A tryptophan on a surface loop is the landmark of this site on a putative NUDIX-family hydrolase from Rhodospirillales. Nearby lie a proline-rich loop and strands bearing both hydrophobic and charged side chains.

The target sequence is: MTAPTLTLPVHAFPDQPRVGVGCIVWKGDRILLVRRGKPPGEGEWSLPGGSQELGETLADTAAREVLEETGIVARPTGVLTAVDSILRDPDGRIRFHFTIVNVEADWLSGEPVPGDDALEACWATAEEWRSLVAWPALLEVLDLARMRRTQV

The starting binder, a three-helix miniprotein of 75 residues, is: SEELLEAWEELLDFLEDLLMNFLIDDQPKYDKFMNEFVPLAESESPEDHQEAIEVIEEFMEEIEELIEEEREANQ

Folding the sequences together gives this model.
């Protein structure tokens, strides 16, 4: 069977949720942020992170993605929160389904060096990340991380 | 066309990153886009395929504007 012209992409749907990991790496009172080098939101600051691969724990994913994106070696310490991210086509079929898990970690070694897809990587205090991060959902995650860390 | 397939694959990567990094799942905007896009993409007309590419590009631009609006609101 030859490939159809263009109808296949609009009919490819997942048959299971996927897990994404956002990584909150602490060095003292600062967290690690990366600046996006590509759309969507090129130039926006966010957490390092990415998709969990088969065979990885959440901690494995967090450590791997931080190292790949920033050169930082980090020790995961636990799950902060998880959220659903779901998009449906007009007929109700699910186009994307992510469970996004935010994992905290402590810095062990290295200096931030942005990976190929990032413009910058840096350590930011709470005052700085409120200035750098525009998106409210991410700011809520960072605020939660700060509260939990100061209560431990 | 090959160009339309490439544009669609770019959109899927864009949407994946959008959901994972910004947690944006604007269902009404996506519905409006898909209702306009699908008939053009399923057409056999090359002109409709070119228009479908333009609809993809406009949709991504609308999302970028939403992100920019949130930045301006937080100033």
């Amino acid at each position: 069977m030859t490939a159809p012209t263009l109808t296949l992409p609009v009919h490819a749907f997942p048959d299971q949720p996927r897990v994404g990991v956002g990584c909150i790496v602490w060095k003292g009172d600062r967290i690690l942020l990366v600046r996006r080098g590509k759309p969507p939101g090129e130039g926006e600051w966010s957490l390092p992170g990415g998709s969990q691969e088969l065979g990885e724990t959440l901690a494995d994913t967090a450590a791997r993605e931080v190292l790949e994106e920033t050169g930082i070696v980090a020790r995961p310490t636990g799950v902060l929160t998880a959220v659903d991210s779901i998009l449906r086509d007009p007929d109700g079929r699910i186009r994307f389904h992510f469970t996004i898990v935010n994992v905290e970690a402590d810095w062990l070694s290295g200096e931030p060096v942005p990976g190929d897809d990032a413009l910058e990587a840096c350590w930011a205090t709470a005052e700085e990340w409120r200035s750098l991060v525009a998106w409210p959902a991410l700011l809520e995650v960072l605020d939660l991380a700060r509260m939990r860390r100061t209560q431990v | 066309s090959e160009e339309l397939l490439e544009a669609w694959e770019e959109l899927l990567d864009f949407l994946e990153d959008l959901l994972m990094n910004f947690l944006i799942d604007d269902q009404p905007k996506y519905d409006k886009f898909m209702n306009e896009f699908v008939p053009l993409a399923e057409s056999e007309s090359p002109e409709d395929h070119q228009e479908a590419i333009e609809v993809i590009e406009e949709f991504m631009e609308e999302i970028e504007e939403l992100i920019e609006e949130e930045r301006e609101a937080n100033q």

All structures and binding effects here come from computation, and none is measured. Each variant is compared with the baseline, the best design up to that point, and every swap is in the binder.

Up, down or flat: where does binding go with isoleucine in place of Phe14, lysine in place of Leu15, and aspartate in place of both Asn21 and Gln27?

Prediction: Down, sharply. In the baseline, first-helix residues Phe14 and Leu15 cover the target's Pro39/Pro40 and Leu87/Phe96 respectively, while Gln27 hydrogen-bonds to the backbone of target Arg88. The variant cannot be placed reliably, so the cause is uncertain, though lysine plausibly suits that greasy patch poorly.

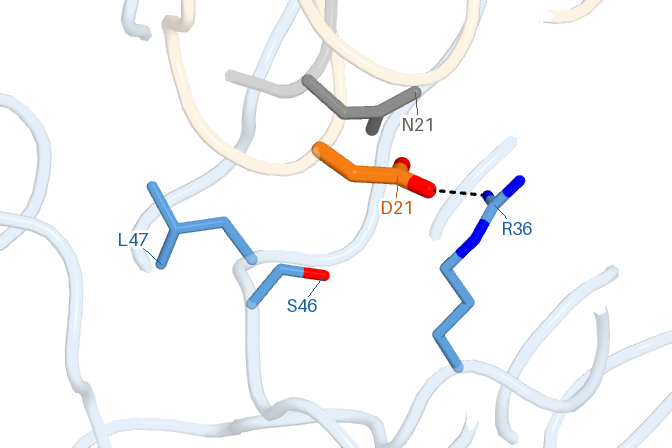
Aspartate in place of Asn21 near target Arg36, Ser46 and Leu47, with the old side chain gray, the new orange and target residues blue. In every panel, a dashed line is a polar contact in that particular model; a bond that most other predictions lack is treated as absent in the text.

Do arginine in place of Leu15 and alanine in place of Leu19 leave binding unchanged?

Prediction: No, binding goes down. Arg15 still lies against target Leu87 and Phe96. Leu19, however, spans target Ser85, Leu87, Phe96 and Phe98, whereas alanine reaches only Phe96. Lost coverage of these strands is a likely cause, although the swaps are not tested separately.

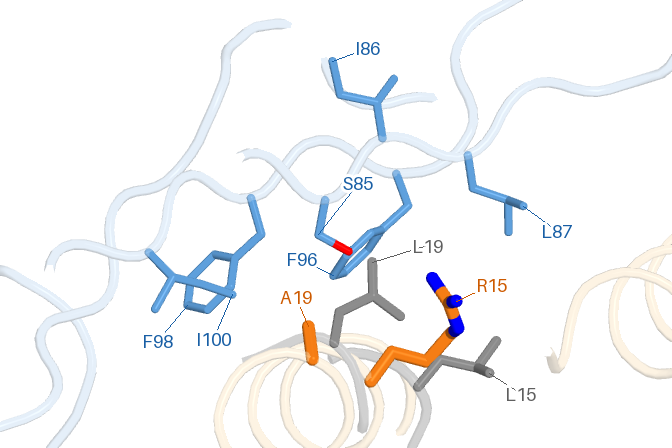
Alanine at 19 and arginine at 15, with target Leu87, Phe96 and Phe98.

Is binding gained with isoleucine in place of Leu4, lysine in place of Leu12, proline in place of Glu16 and glutamate in place of Asn21?

Prediction: No, much is lost, and no dependable complex emerges. Proline cannot keep Glu16's salt bridge to target Arg18 and may distort the first helix. Lysine also brings charge where Leu12 meets target Phe96.

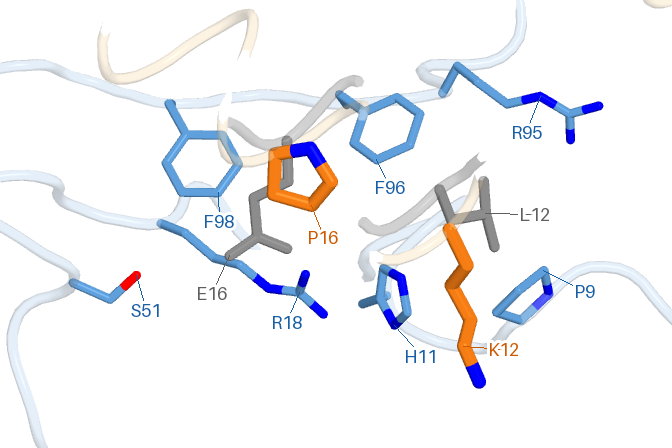
Proline at 16 and lysine at 12, with target Arg18, Phe96 and Phe98.

Would arginine in place of Tyr30 and histidine in place of Ala41 make a stronger or weaker binder?

Prediction: Far weaker, with no trustworthy binding geometry. From the second helix, Tyr30 rests on target Leu87, Arg88 and Asp89 and hydrogen-bonds to Asp89 and Arg95. Ala41 hardly reaches the target, so suspicion falls on trading that ring for a positive charge near target arginines.

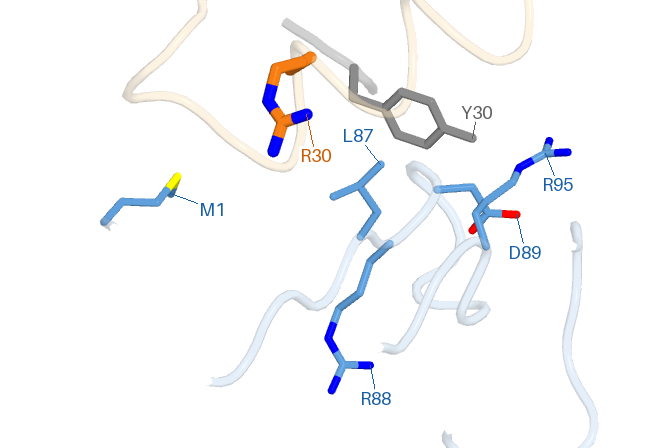
Arginine in place of Tyr30, with target Leu87, Arg88, Asp89 and Arg95.

How does binding compare with the baseline given asparagine in place of Ser1, valine in place of Trp8, tyrosine in place of Asp17 and leucine in place of Asn35?

Prediction: It is much the same. Tyr17 gives up salt bridges to target Arg36 and Lys38, but leans on Arg36 and hydrogen-bonds to the backbone of target Glu44, perhaps compensating. Val8 retains target Pro9 while losing Val10 and Arg95. The starting design remains the baseline.

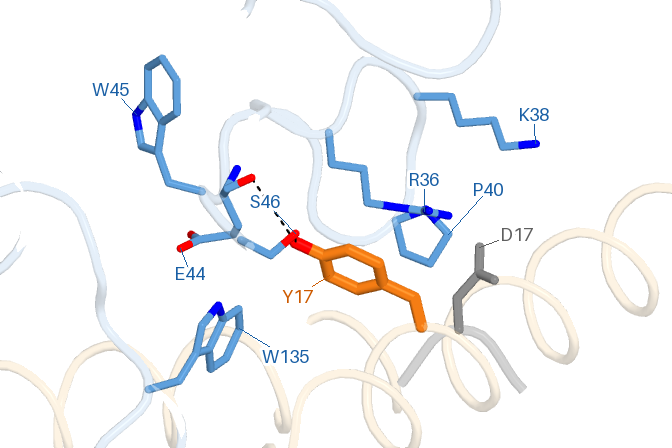
Tyrosine in place of Asp17, with target Arg36, Lys38 and Glu44.

Is binding up, down or flat with phenylalanine in place of Leu12 and aspartate in place of Glu70?

Prediction: Flat. Phenylalanine meets target Phe96 as leucine does. On the third helix, the shorter Asp70 keeps target Trp135 but loses Pro136. Both swaps preserve chemical character, which may explain the tolerance.

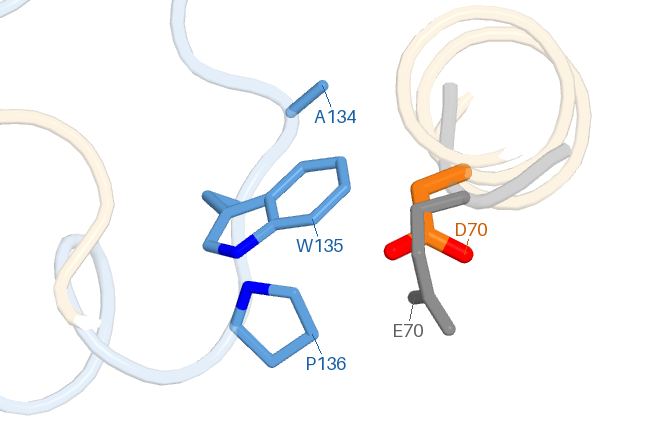
Aspartate in place of Glu70, with target Ala134, Trp135 and Pro136.

Is binding unchanged by tyrosine in place of His49 and tryptophan in place of Arg71?

Prediction: Yes, essentially. Trp71 stays against target Ala134 but forfeits the salt bridge to target Glu44, and position 49 loses its contact with target Leu6. Neither third-helix interaction appears essential.

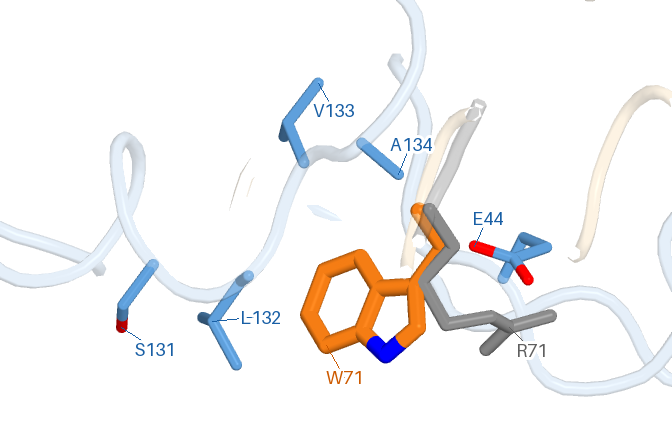
Tryptophan in place of Arg71, with target Glu44 and Ala134.

Should methionine in place of Ile67 with arginine in place of Glu70 be considered a gain-of-binding variant?

Prediction: Yes, it gains binding. Ile67 contacts target Pro40 and Glu44, while the flexible methionine reaches Gly41 and Trp135. Arg70 keeps target Trp135 and Pro136 and adds a hydrogen bond to the Ala134 backbone. Fuller enclosure of the tryptophan may outweigh losing the salt bridge from binder Asp17 to target Lys38. Both swaps enter the baseline.

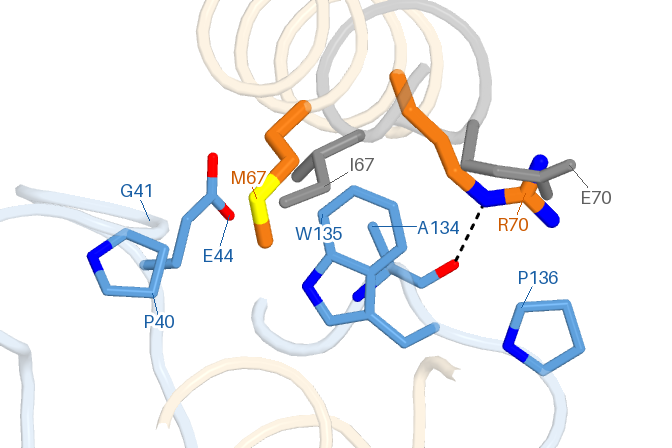
Methionine at 67 and arginine at 70, with target Gly41, Ala134 and Trp135.

Is the binder stronger or weaker with glutamine in place of Glu16, valine in place of Leu18, serine in place of Asp26 and arginine in place of Met34?

Prediction: Weaker. Neutral Gln16 loses the salt bridge to target Arg18 and the contact with Phe96, while Val18 still meets target Pro40. Arg34 pairs with target Asp89 but sits close to the positive Arg95. A poorer overall charge match may be responsible.

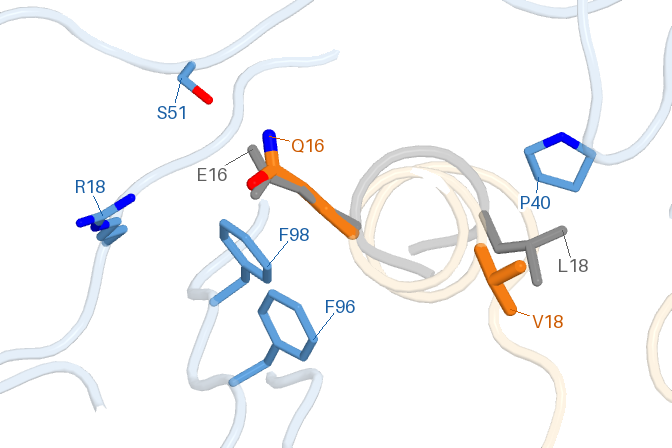
Glutamine at 16 and valine at 18, with target Arg18, Pro40 and Phe98.

How does a variant with aspartate in place of the binder's Glu44 and glutamine in place of Arg70 compare with the baseline?

Prediction: It binds about equally well. Gln70 loses target Pro136 but preserves the Ala134 backbone hydrogen bond and the Trp135 contact, suggesting that positive charge is unnecessary here. Binder position 44 lies in a loop at the fringe of the interface.

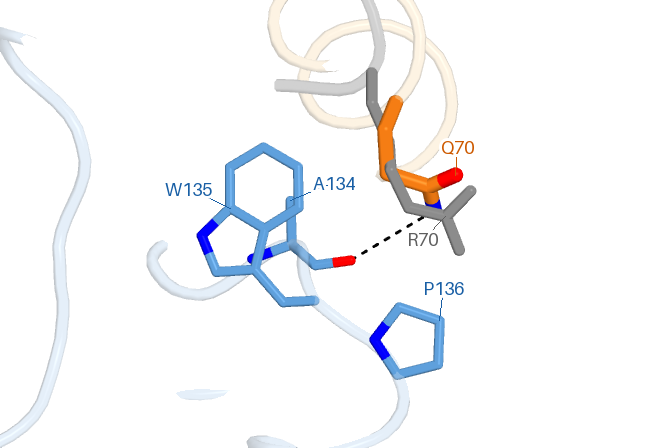
Glutamine in place of Arg70, with target Ala134, Trp135 and Pro136.

Up, down or flat: what follows from alanine in place of Glu42 and glycine in place of the binder's Glu44?

Prediction: Flat. These glutamates only graze the target's N-terminal end, so trimming them probably removes little of value.

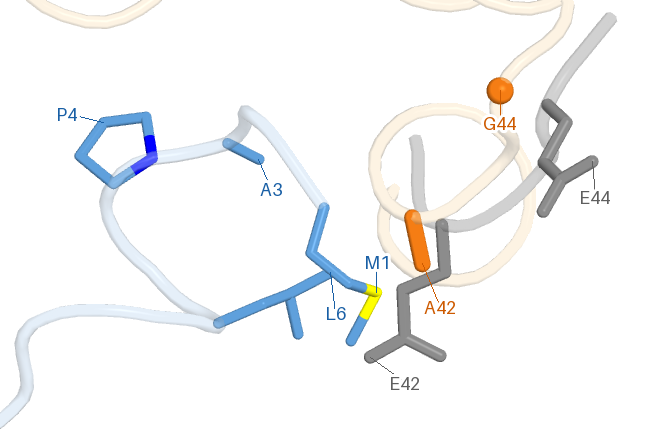
Alanine at 42 and glycine at 44, with target Met1, Ala3 and Leu6.

Do isoleucine in place of Phe14 and leucine in place of Met34 leave binding unchanged?

Prediction: No, binding falls steeply. Leu34 retains target Pro90 and adds Asp89. Ile14 touches only Pro40 of the target's Pro39/Pro40 pair. Aromatic rings stack well on prolines, and branched isoleucine may fit this loop poorly, though the contact changes look modest for so large a drop.

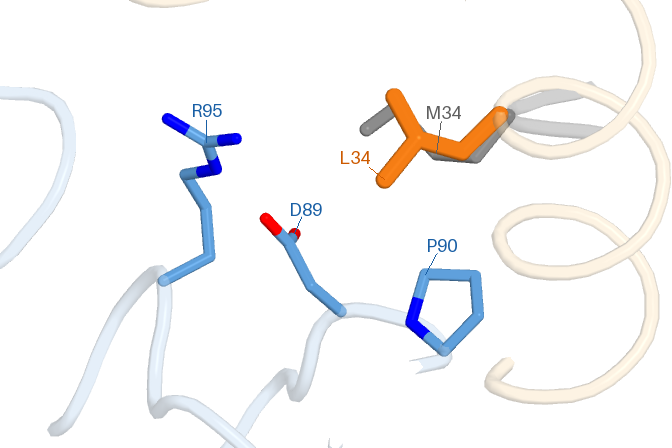
Leucine in place of Met34, with target Asp89, Pro90 and Arg95.

Is binding gained with glutamate in place of Leu5, leucine in place of Asp26, histidine in place of Phe59 and tyrosine in place of Arg70?

Prediction: Yes, it is. Tyr70 loses the backbone hydrogen bond but lies against target Ala134, Trp135 and Pro136, a plausible seat for a ring. Glu5 picks up target Pro9, and binder Leu19 gains target Leu87 and a backbone hydrogen bond to Ser85. Leu26 only brushes the target and His59 makes no lasting contact. No single swap can be credited, and all four join the baseline.

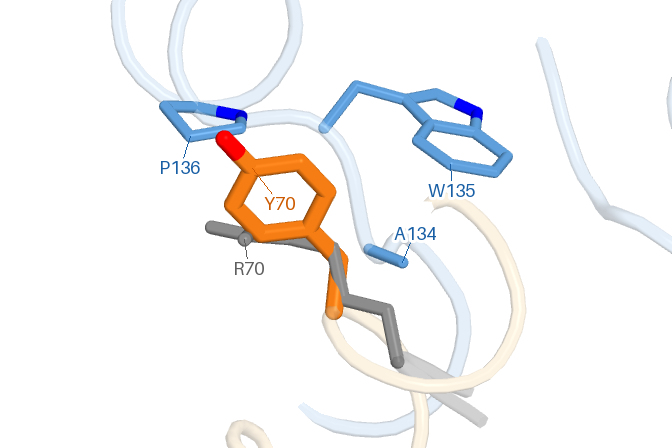
Tyrosine in place of Arg70, with target Ala134, Trp135 and Pro136.

Would phenylalanine in place of Leu12 and tryptophan in place of Phe37 give a stronger or weaker binder?

Prediction: Neither; it is comparable. Phe12 keeps target Phe96 but loses His11, while position 37 on the second helix shifts from target Leu6 to Val10. The extra bulk seems merely to rearrange contacts.

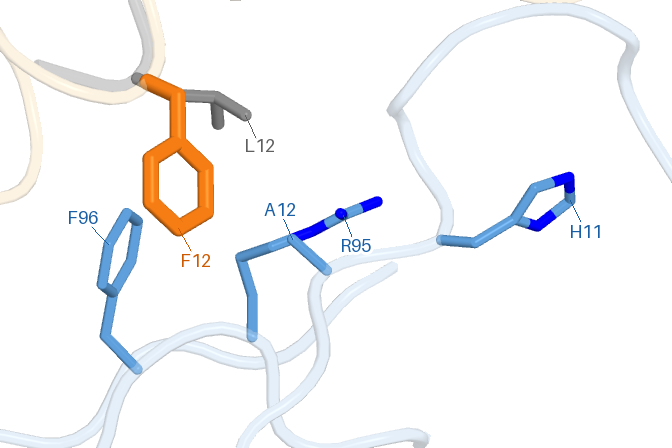
Phenylalanine in place of Leu12, with target His11 and Phe96.

How does binding compare with the baseline given glutamate in place of Asn21 and phenylalanine in place of Asn74?

Prediction: It is much weaker. Near the binder's C-terminus, Asn74 hydrogen-bonds to the backbone of target Val133 and Ala134. Phenylalanine's side chain cannot do so and finds no stable partner. Glu21 only skims target Arg36, yet its neighbours Phe22 and Leu23 lose contacts, so a disturbed binder loop may also contribute.

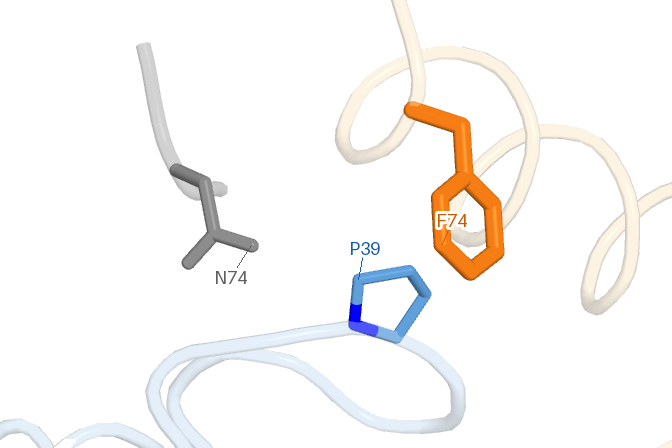
Phenylalanine in place of Asn74, with target Pro39 and the old binder overlaid on the new pose.

Is binding up, down or flat with isoleucine in place of Glu5, methionine in place of Phe14, tryptophan in place of Gln27 and valine in place of Met67?

Prediction: Down, by a wide margin. Trp27 loses glutamine's hold on target Arg88, including the backbone hydrogen bond, and the shorter Val67 keeps target Trp135 but not Gly41. Met14 still meets target Pro39 and Pro40, though without an aromatic face. Any of these could outweigh Ile5's added contact with target Leu8.

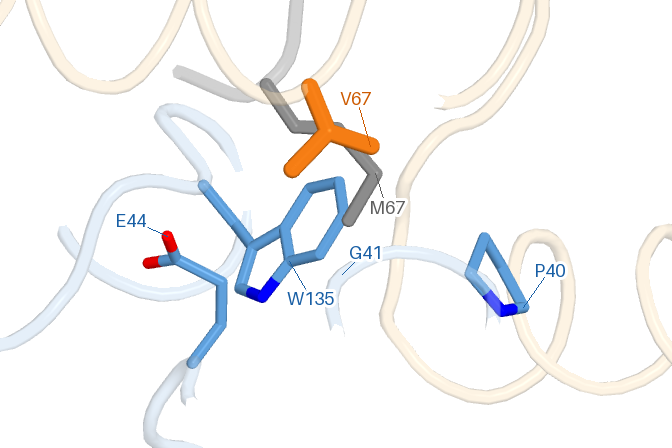
Valine in place of Met67, with target Gly41 and Trp135.

Is binding unchanged by lysine in place of Glu5, proline in place of Phe14, asparagine in place of Glu16 and arginine in place of Met20?

Prediction: No, it drops greatly, and the modelled complex is too uncertain to interpret. In the baseline, Met20 nestles against target Gly50, Ser51, Phe98 and Ile100, probably a poor home for a charge. Proline may also kink the first helix, and asparagine cannot form a salt bridge with target Arg18.

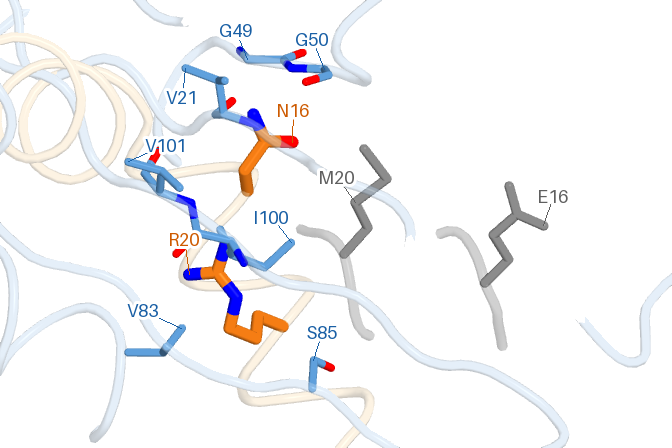
Arginine at 20 and asparagine at 16, overlaid on the earlier design's pose, with target Gly50, Val83 and Ile100.

Does phenylalanine in place of Leu18 with alanine in place of Val55 count as a gain-of-binding variant?

Prediction: Yes, it gains binding. Phe18 contacts target Pro40 as leucine does, perhaps presenting a better-matched flat surface. Binder Phe22 also regains Pro40, and Asp17 recovers its salt bridge to target Lys38. Ala55 has no persistent target contact, but an indirect contribution is possible. Both swaps are kept.

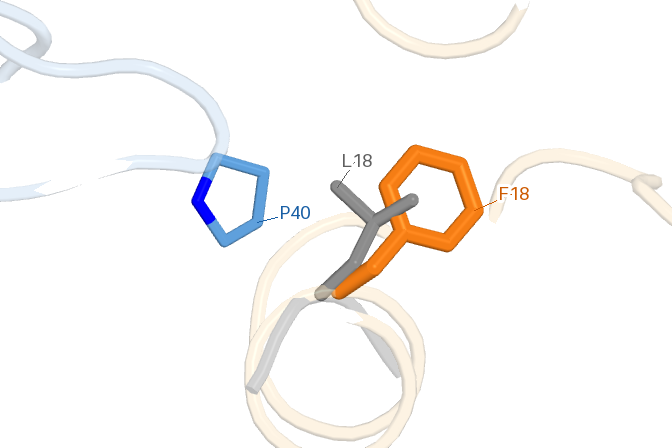
Phenylalanine in place of Leu18, with target Pro40.

This last variant is the best overall and is predicted to bind far better than the start. It carries Glu5, Phe18, Leu26, Ala55, His59, Met67 and Tyr70.

Its sequence is: SEELEEAWEELLDFLEDFLMNFLIDLQPKYDKFMNEFVPLAESESPEDHQEAIEAIEEHMEEIEELMEEYREANQ

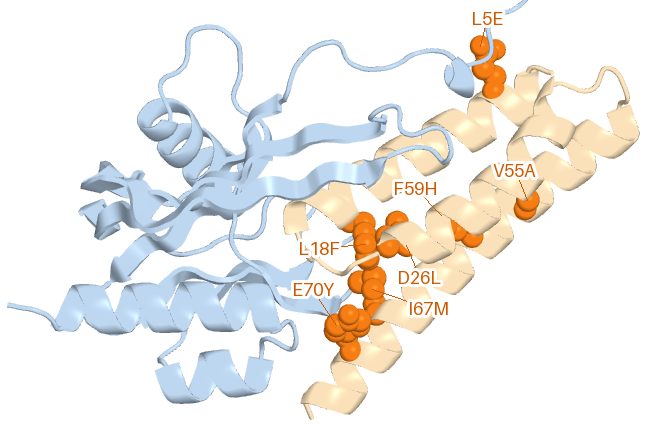
The final complex, with the target pale blue, the binder pale orange and side chains that differ from the start as orange spheres.

The predictions favor a binder that covers three nonpolar features of this target, although the grouped swaps make each preference an inference. Around target Trp135, they favor methionine at binder position 67 and tyrosine at 70, a position that also accepts polar side chains. Against the target's Pro39/Pro40 loop, they favor phenylalanines at 14 and 18. Over the strands bearing target Leu87, Phe96 and Phe98, they favor sizeable hydrophobic residues at 19 and 20, with leucine or phenylalanine at 12.

The favored polar anchors are Glu16 for target Arg18, Gln27 for the target's Arg88 backbone, Tyr30 for target Asp89 and Arg95, and Asn74 for the target's Ala134 backbone. The changes to avoid are those that accompany predicted losses: removing these anchors, replacing Phe14, shrinking Leu19, placing a positive charge at 12, 15 or 20 or an acid at 21, and putting proline in the first helix.